# Designing a minibinder against a C6 domain-containing protein

The target is a C6 domain-containing protein from Caenorhabditis remanei.

Target sequence: MFRLNVFLTSIVFFESFYFDTVNACLATSSPATPIVSTEAPVLRRCLPTDLPLESGETTTDREIEVTYLMYQTTQIPGTLDTTATMNLQCTADTGFFASMSINEGVEVAENVPPAQTVTISASCSSVDMVWQYTLVSMGVSTTVPLTRVWCQG

Starting binder sequence: NRPPKGFDLKKWARSVIKLMLQALEKKGVEDIDEALEEMVQAFFDERFPDDEDFAPGYTREDVRKEFREVLEEVLAERRQ

Predicted complex (target, then binder):
């Protein structure tokens, strides 16, 4: 294994194939199968940072931070678009309950029963680039467009 | 513990029911009033299965009553 530092010195300068990638590649005497990293087309993605996580109001008492969790994207087959999901969460101080609001001050269903932590599900298609609040009732999923999300605690 | 400052059960119920109505209207459901009643009932049953985990100062029946009252208000507004 270590004698294959020959792999580092003698083969590297002779091989015309190399990529600045993180993939480990084992190349030995001729011809090693190189690990080729091919760049796929850039996918369009909704970003968590495209959704304002603040009230935008100066009068919002005890506004607390909203964070995103579990951000994931999945390519829509046959396209350059993706669907994204994430959770939005806020946690009030010990002894307080969190209250999350969306858009112009509409309360989310998860505010009741009262809890120190409120978590909602959000989704976004890169076709529209609009984050949606997901409300699930008896296996039926419904969505509401989001313009902002904030929390009080 | 205590509810968040400014918490209003009726305001919360109206927010939730209006969100459900908006979603049903977007989907083009044929009998919106019936679908909304079913959705509200299902939501209530799923989130409030027992009396003991309700908001401070509110029983499960208080929340049910509030949902029913707000639902009736929203349905009446639709028919105007």
């Amino acid at each position: 294994m270590f004698r294959l530092n020959v792999f580092l010195t003698s083969i590297v300068f002779f091989e015309s194939f190399y990529f600045d990638t993180v993939n480990a590649c084992l190349a030995t005497s001729s011809p090693a199968t190189p690990i080729v990293s091919t760049e796929a087309p850039v996918l369009r993605r909704c970003l968590p940072t495209d959704l304002p996580l603040e009230s935008g109001e100066t009068t919002t008492d005890r506004e607390i931070e909203v964070t995103y969790l579990m951000y994931q994207t999945t390519q829509i087959p046959g396209t350059l678009d993706t669907t994204a999901t994430m959770n939005l969460q806020c946690t009030a101080d010990t002894g307080f309950f969190a209250s999350m609001s969306i858009n112009e001050g509409v309360e989310v269903a998860e505010n009741v029963p009262p809890a120190q932590t409120v978590t909602i599900s959000a989704s976004c298609s890169s076709v529209d680039m609009v984050w949606q609040y997901t409300l699930v009732s008896m296996g039926v999923s419904t969505t509401v467009p989001l313009t902002r999300v904030w929390c009080q605690g | 513990n205590r509810p968040p400052k400014g918490f209003d059960l009726k305001k919360w119920a109206r927010s939730v029911i209006k969100l459900m109505l908006q979603a049903l209207e977007k989907k083009g459901v044929e009998d919106i009033d019936e679908a909304l009643e079913e959705m509200v009932q299902a939501f209530f049953d799923e989130r409030f299965p027992d009396d003991e985990d309700f908001a401070p100062g509110y029983t499960r029946e208080d929340v049910r009553k509030e949902f029913r009252e707000v639902l009736e208000e929203v349905l009446a507004e639709r028919r105007q």

All structures and effects on binding below are computed predictions, not measurements.

## 1. Lysine 11 to glutamate

The predicted effect of changing the binder's lysine 11 to glutamate is negative. Lys11, in the first helix, only grazes the target's Gly105 and Glu107. The edited binder has no reliable pose, so repulsion between the new glutamate and Glu107 is only a plausible explanation. The starting binder remains the working design.

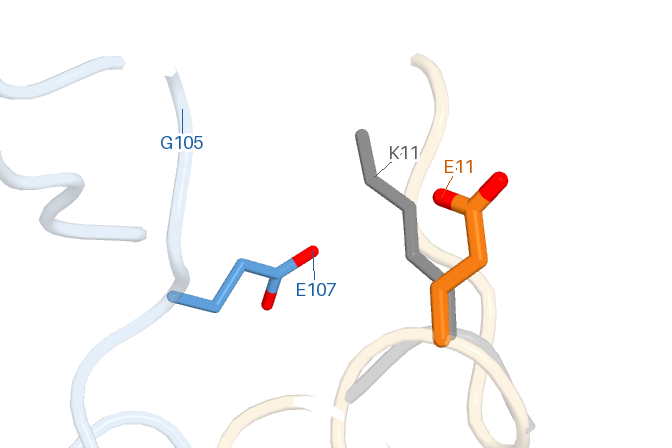
Lysine 11 to glutamate near target Gly105 and Glu107, with the old side chain gray, the new one orange and target residues blue. These views use one predicted model apiece and draw its polar contacts as dashes; a bond that most other predictions lack is treated as absent in the text.

## 2. Tryptophan 12 to methionine, phenylalanine 54 to tryptophan

For predicted binding, changing tryptophan 12 to methionine and phenylalanine 54 to tryptophan is highly beneficial. In the first helix, Met12 keeps tryptophan's packing against the target's Glu107 and Val112, but gives up its contact with Ala109 and its backbone hydrogen bonds to Val108 and Ala109. Loop residue 54, previously without a steady partner, now rests on the target's Pro114. This comparison cannot separate the edits, and both enter the working design.

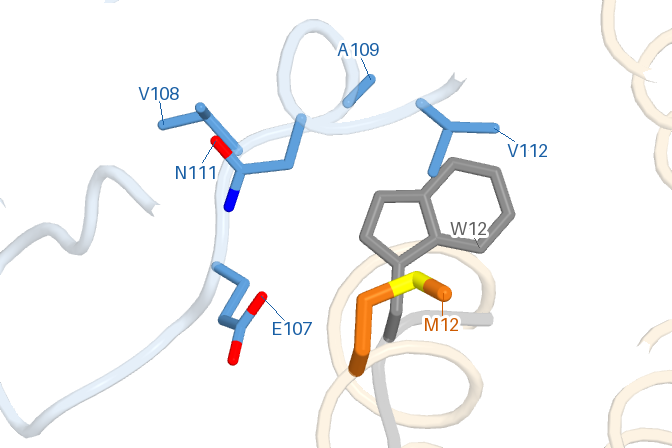
Tryptophan 12 to methionine beside target Glu107, Val108, Ala109, Asn111 and Val112.

## 3. Lysine 5 to arginine, methionine 39 to isoleucine

Swap lysine 5 to arginine and methionine 39 to isoleucine, and the binder is predicted to bind more strongly. In the N-terminal loop, Arg5 loses lysine's salt bridge to the target's Asp61. In the second helix, Ile39 keeps contact with the target's Val140 and adds Met138. Better hydrophobic packing may outweigh the lost charge pair, though neither edit is tested alone. Both are kept.

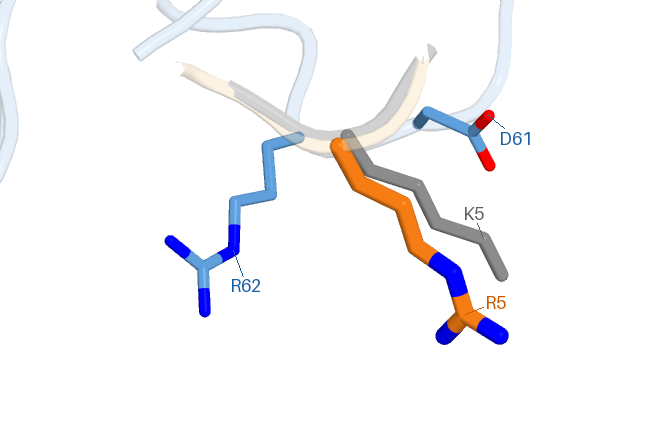
Lysine 5 to arginine near target Asp61 and Arg62.

## 4. Methionine 12 to tyrosine

The modelled effect of changing methionine 12 to tyrosine is strongly negative. Tyr12 adds contacts with the target's Ala109 and Asn111, including a hydrogen bond to the Ala109 backbone. However, the pose shifts, and the binder's Arg2 loses its backbone hydrogen bonds to the target's Gly95 and Phe97. A rigid ring here may gain local contacts at the expense of the wider fit. Met12 stays.

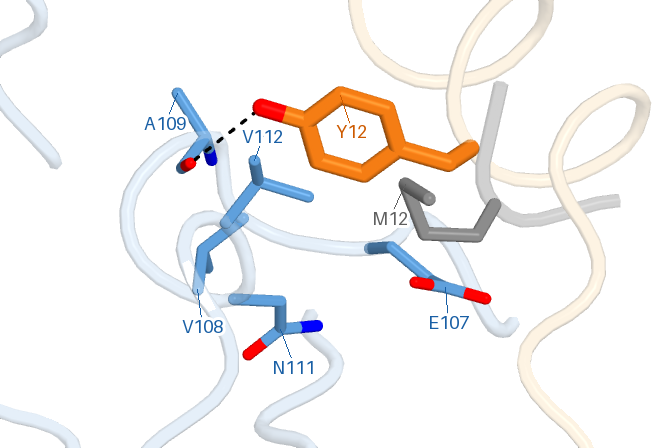
Methionine 12 to tyrosine beside target Glu107, Val108, Ala109, Asn111 and Val112.

## 5. Glycine 6 to arginine, arginine 47 to methionine

For computed binding, changing glycine 6 to arginine and arginine 47 to methionine is very harmful, and no dependable pose emerges. Arg47, in the second helix, hydrogen-bonds to the backbone of the target's Ala109 and Val112, which a methionine side chain cannot reproduce. Gly6 has no steady target contact but may allow its loop to turn. Either loss could matter, and neither edit is kept.

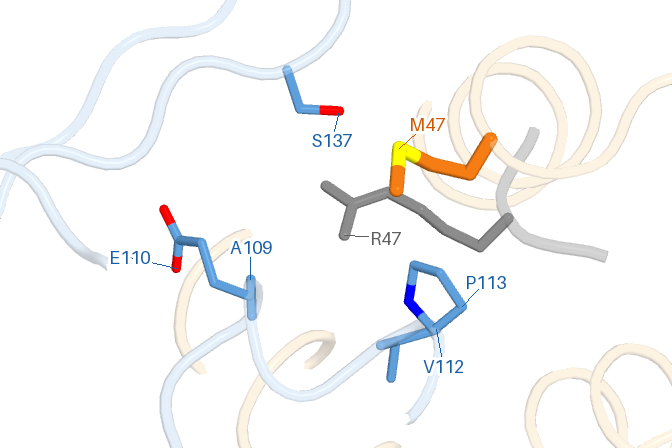
Arginine 47 to methionine near target Ala109, Glu110, Val112, Pro113 and Ser137.

## 6. Alanine 55 to methionine

Swap alanine 55 to methionine, and the expected result is a much weaker binder. This loop residue still touches the target's Phe97 and now reaches Pro114, but the binder's Pro3 and Phe7 both lose Phe97. The longer side chain probably crowds the N-terminal loop away from that ring. The working design keeps Ala55.

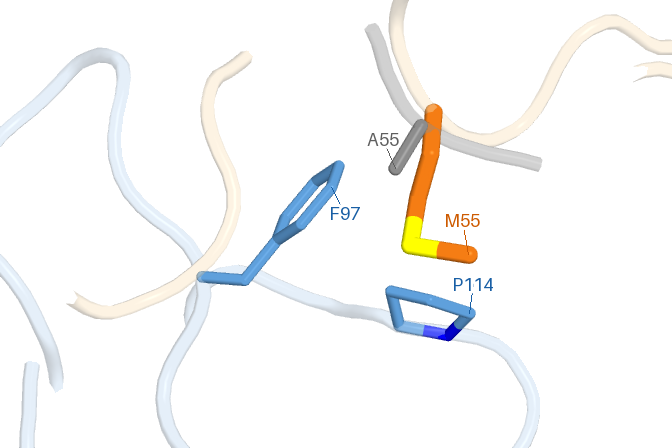
Alanine 55 to methionine beside target Phe97 and Pro114.

## 7. Leucine 19 to asparagine

Changing leucine 19 to asparagine has a large negative effect on predicted binding. From the first helix, Leu19 packs against the target's Val106, Val108 and Tyr133. Asparagine only brushes this area, and the binder's Ala23 and Ile39 each lose a contact too. A polar amide is probably a poor match for this hydrophobic patch, so Leu19 stays.

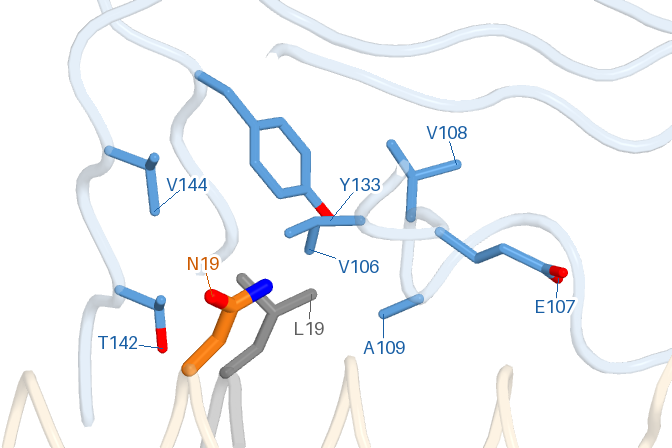
Leucine 19 to asparagine near target Val106, Val108, Tyr133 and their neighbors.

## 8. Methionine 20 to leucine

For modelled binding, changing methionine 20 to leucine is beneficial. Both side chains make only glancing contact with the target's Ser137, while the binder's Ala23 gains Ser141. These contacts explain little, although leucine may help settle the first helix. Leu20 joins the working design.

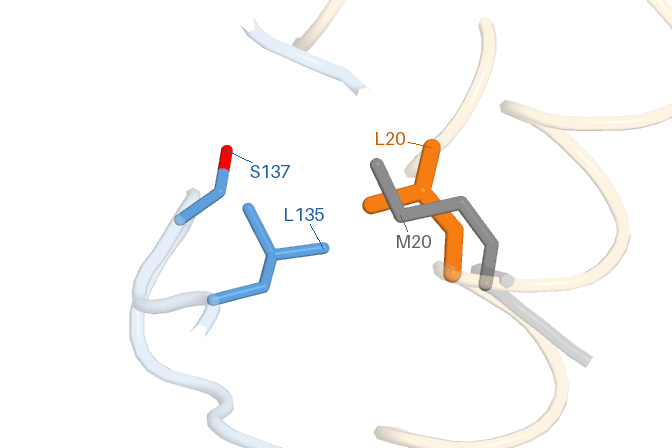
Methionine 20 to leucine near target Leu135 and Ser137.

## 9. Methionine 12 to tyrosine, alanine 23 to glycine

Swap methionine 12 to tyrosine and alanine 23 to glycine, and the binder is predicted to be far weaker. Tyr12 makes the same contacts as in design 4, and the binder's N-terminus again loses contacts. Gly23, in the first helix, gives up most of alanine's packing against the target's Val140, Ser141 and Thr142. Since tyrosine alone is already costly, glycine's share is unknown. Both edits are dropped.

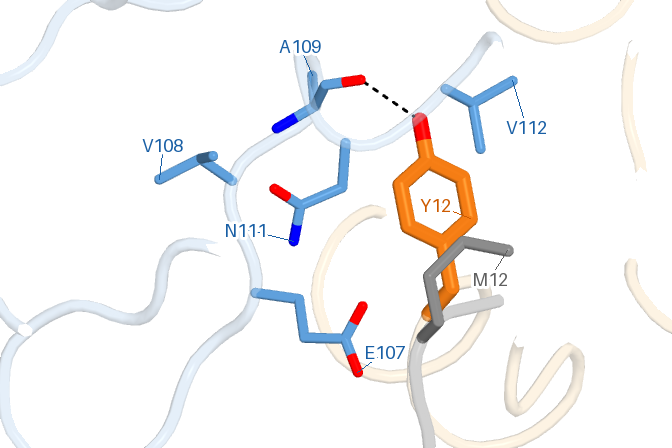
Methionine 12 to tyrosine beside target Glu107, Val108, Ala109, Asn111 and Val112.

## 10. Tryptophan 54 to phenylalanine

The computed effect of changing tryptophan 54 back to phenylalanine is positive. The smaller ring keeps the target's Pro114 and also meets Phe97, so it seems to fit better between them. This suggests that the gain in design 2 comes from Met12, although other positions have changed since then. The working design takes Phe54.

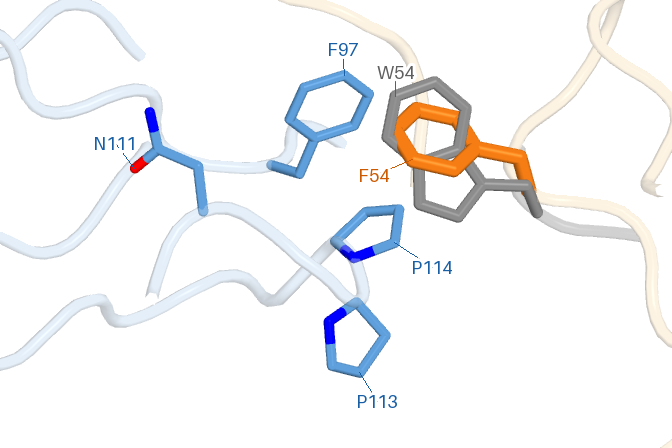
Tryptophan 54 to phenylalanine near target Phe97, Asn111, Pro113 and Pro114.

## 11. Arginine 2 to alanine

For predicted binding, changing arginine 2 to alanine is essentially inconsequential. Both residues touch the target's Phe96 and form backbone-to-backbone hydrogen bonds with Gly95 and Phe97. The main chain appears to do the work here, leaving the long, charged side chain dispensable. With no clear gain, Arg2 stays.

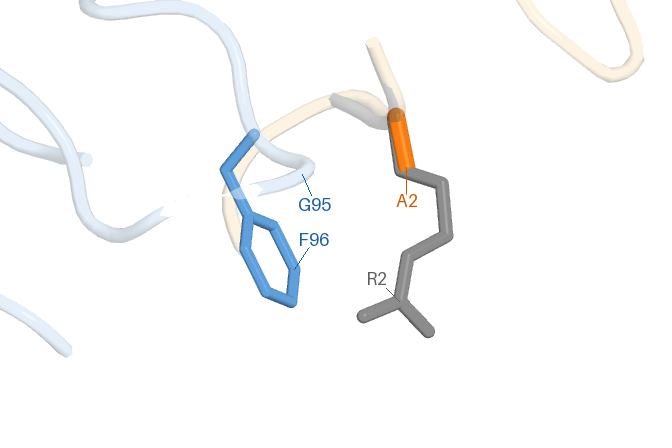
Arginine 2 to alanine beside target Gly95 and Phe96.

## 12. Methionine 12 to lysine, alanine 42 to valine

Swap methionine 12 to lysine and alanine 42 to valine, and the modelled binder ends up much weaker. Lys12 gains a salt bridge to the target's Glu107 and a hydrogen bond to Ser99, while Val42, in the second helix, packs more fully against Met138. Yet the binder's Asn1 loses the target's Gly95, Phe96 and Phe97. The new contacts apparently fail to offset this, though the responsible edit is unclear. Neither is kept.

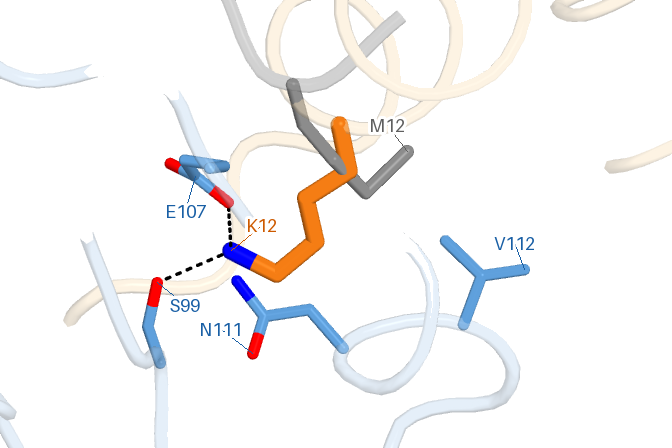
Methionine 12 to lysine near target Ser99, Glu107, Asn111 and Val112.

## 13. Proline 4 to glutamate

The expected effect of changing proline 4 to glutamate is strongly negative. Pro4 sits against the target's Phe97, Gln152 and Gly153, whereas glutamate finds no steady partner. The binder's Asn1 and Arg2 lose contacts as well. Proline probably supplies both a nonpolar surface and the stiffness that positions this loop, and it stays.

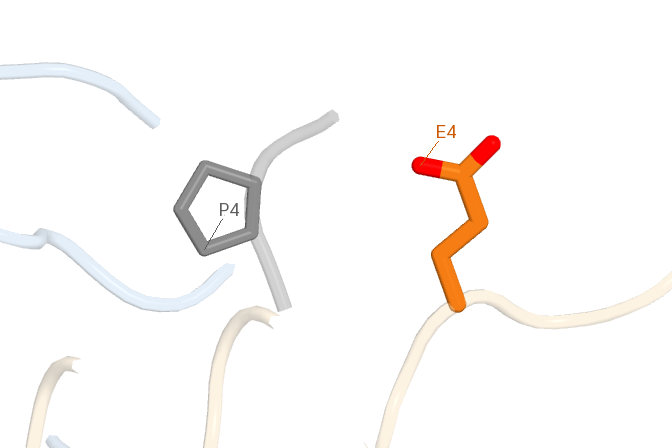
Proline 4 to glutamate, with the old binder laid onto the new pose and no target residue close enough to draw.

## 14. Proline 4 to aspartate, isoleucine 39 to tryptophan

For computed binding, changing proline 4 to aspartate and isoleucine 39 to tryptophan is very harmful. Like glutamate, Asp4 has no lasting target contact, and the binder's Asn1 again comes loose. Trp39 keeps the target's Val140 but trades Met138 for Ser137. The resemblance to design 13 points toward the missing proline, without clearing tryptophan. The working design is unchanged.

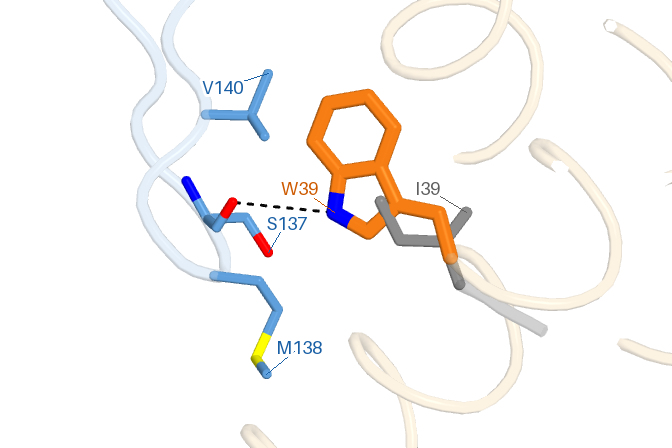
Isoleucine 39 to tryptophan beside target Ser137, Met138 and Val140.

## 15. Proline 4 to serine, phenylalanine 43 to tyrosine

Swap proline 4 to serine and phenylalanine 43 to tyrosine, and predicted binding becomes far weaker. Ser4 only skims the target's Phe96 and Phe97. In the second helix, Tyr43 keeps the target's Val112 but exchanges packing on Ala109 for a hydrogen bond to its backbone. Losing proline may hurt even without adding a charge, but burying a hydroxyl could also be costly. Both edits are dropped.

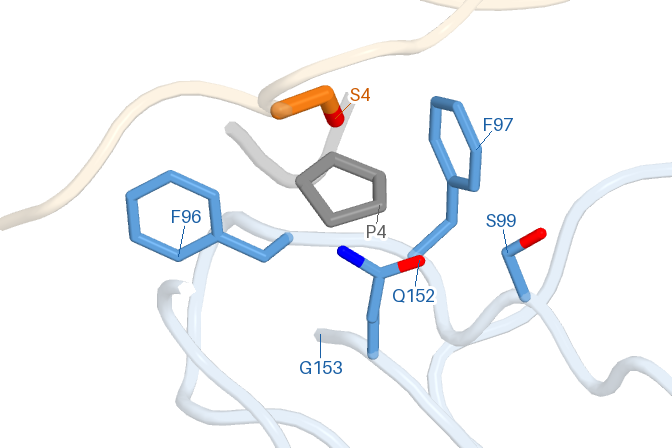
Proline 4 to serine near target Phe96, Phe97, Ser99, Gln152 and Gly153.

## 16. Phenylalanine 7 to valine, aspartate 8 to lysine

The modelled effect of changing phenylalanine 7 to valine and aspartate 8 to lysine is strongly negative. Val7 loses the ring's contact with the target's Phe97, and the binder's Arg2 loses its backbone hydrogen bonds. Lys8, like aspartate, stays at the fringe of the target's Glu107 and forms no salt bridge. Lost aromatic packing is the likelier cause, though it is not isolated. Neither edit is kept.

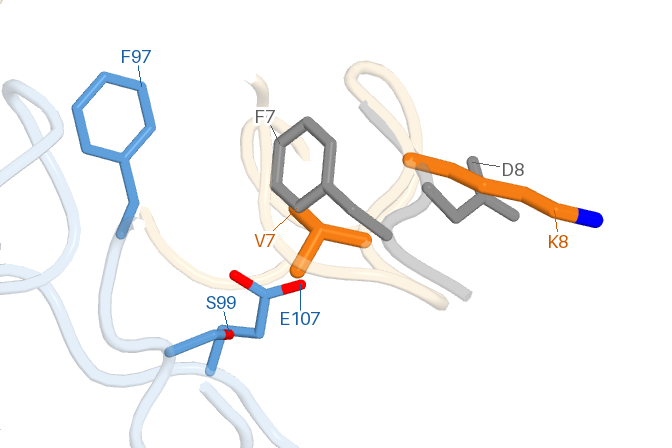
Phenylalanine 7 to valine and aspartate 8 to lysine near target Phe97, Ser99 and Glu107.

## The final design and what the target favors

Design 10 is the best overall, with a confidently modelled interface and much stronger predicted binding than the start. It differs from the starting binder at Arg5, Met12, Leu20 and Ile39.

Final binder sequence: NRPPRGFDLKKMARSVIKLLLQALEKKGVEDIDEALEEIVQAFFDERFPDDEDFAPGYTREDVRKEFREVLEEVLAERRQ

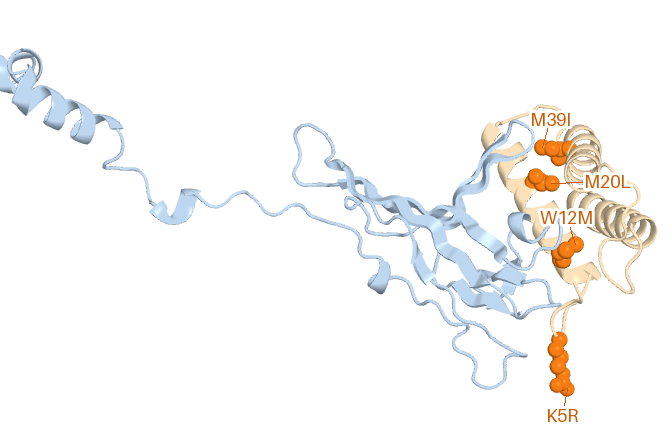
The final complex, with the target pale blue, the binder pale orange and side chains that differ from the start as orange spheres.

The predictions favor a snug nonpolar cluster around the target's Phe97: proline at binder position 4, phenylalanine at 7 and 54, and a small alanine at 55. Binder residue 2 pairs with the neighboring target backbone using either arginine or alanine.

In the first helix, they favor flexible, uncharged methionine at 12 against the target's Glu107 and Val112, leucine at 19 against Val106, Val108 and Tyr133, and leucine at 20. The second helix offers Ile39 to the target's Met138 and Val140, and Phe43 and Arg47 to Ala109 and Val112, though these positions are tested only in paired edits.

The predictions argue against glutamate at binder position 11, tyrosine at 12, asparagine at 19, methionine at 55 and polar replacements for Pro4. Above all, they disfavor new local contacts that come at the cost of the binder's N-terminal hold on the target's Gly95 to Phe97.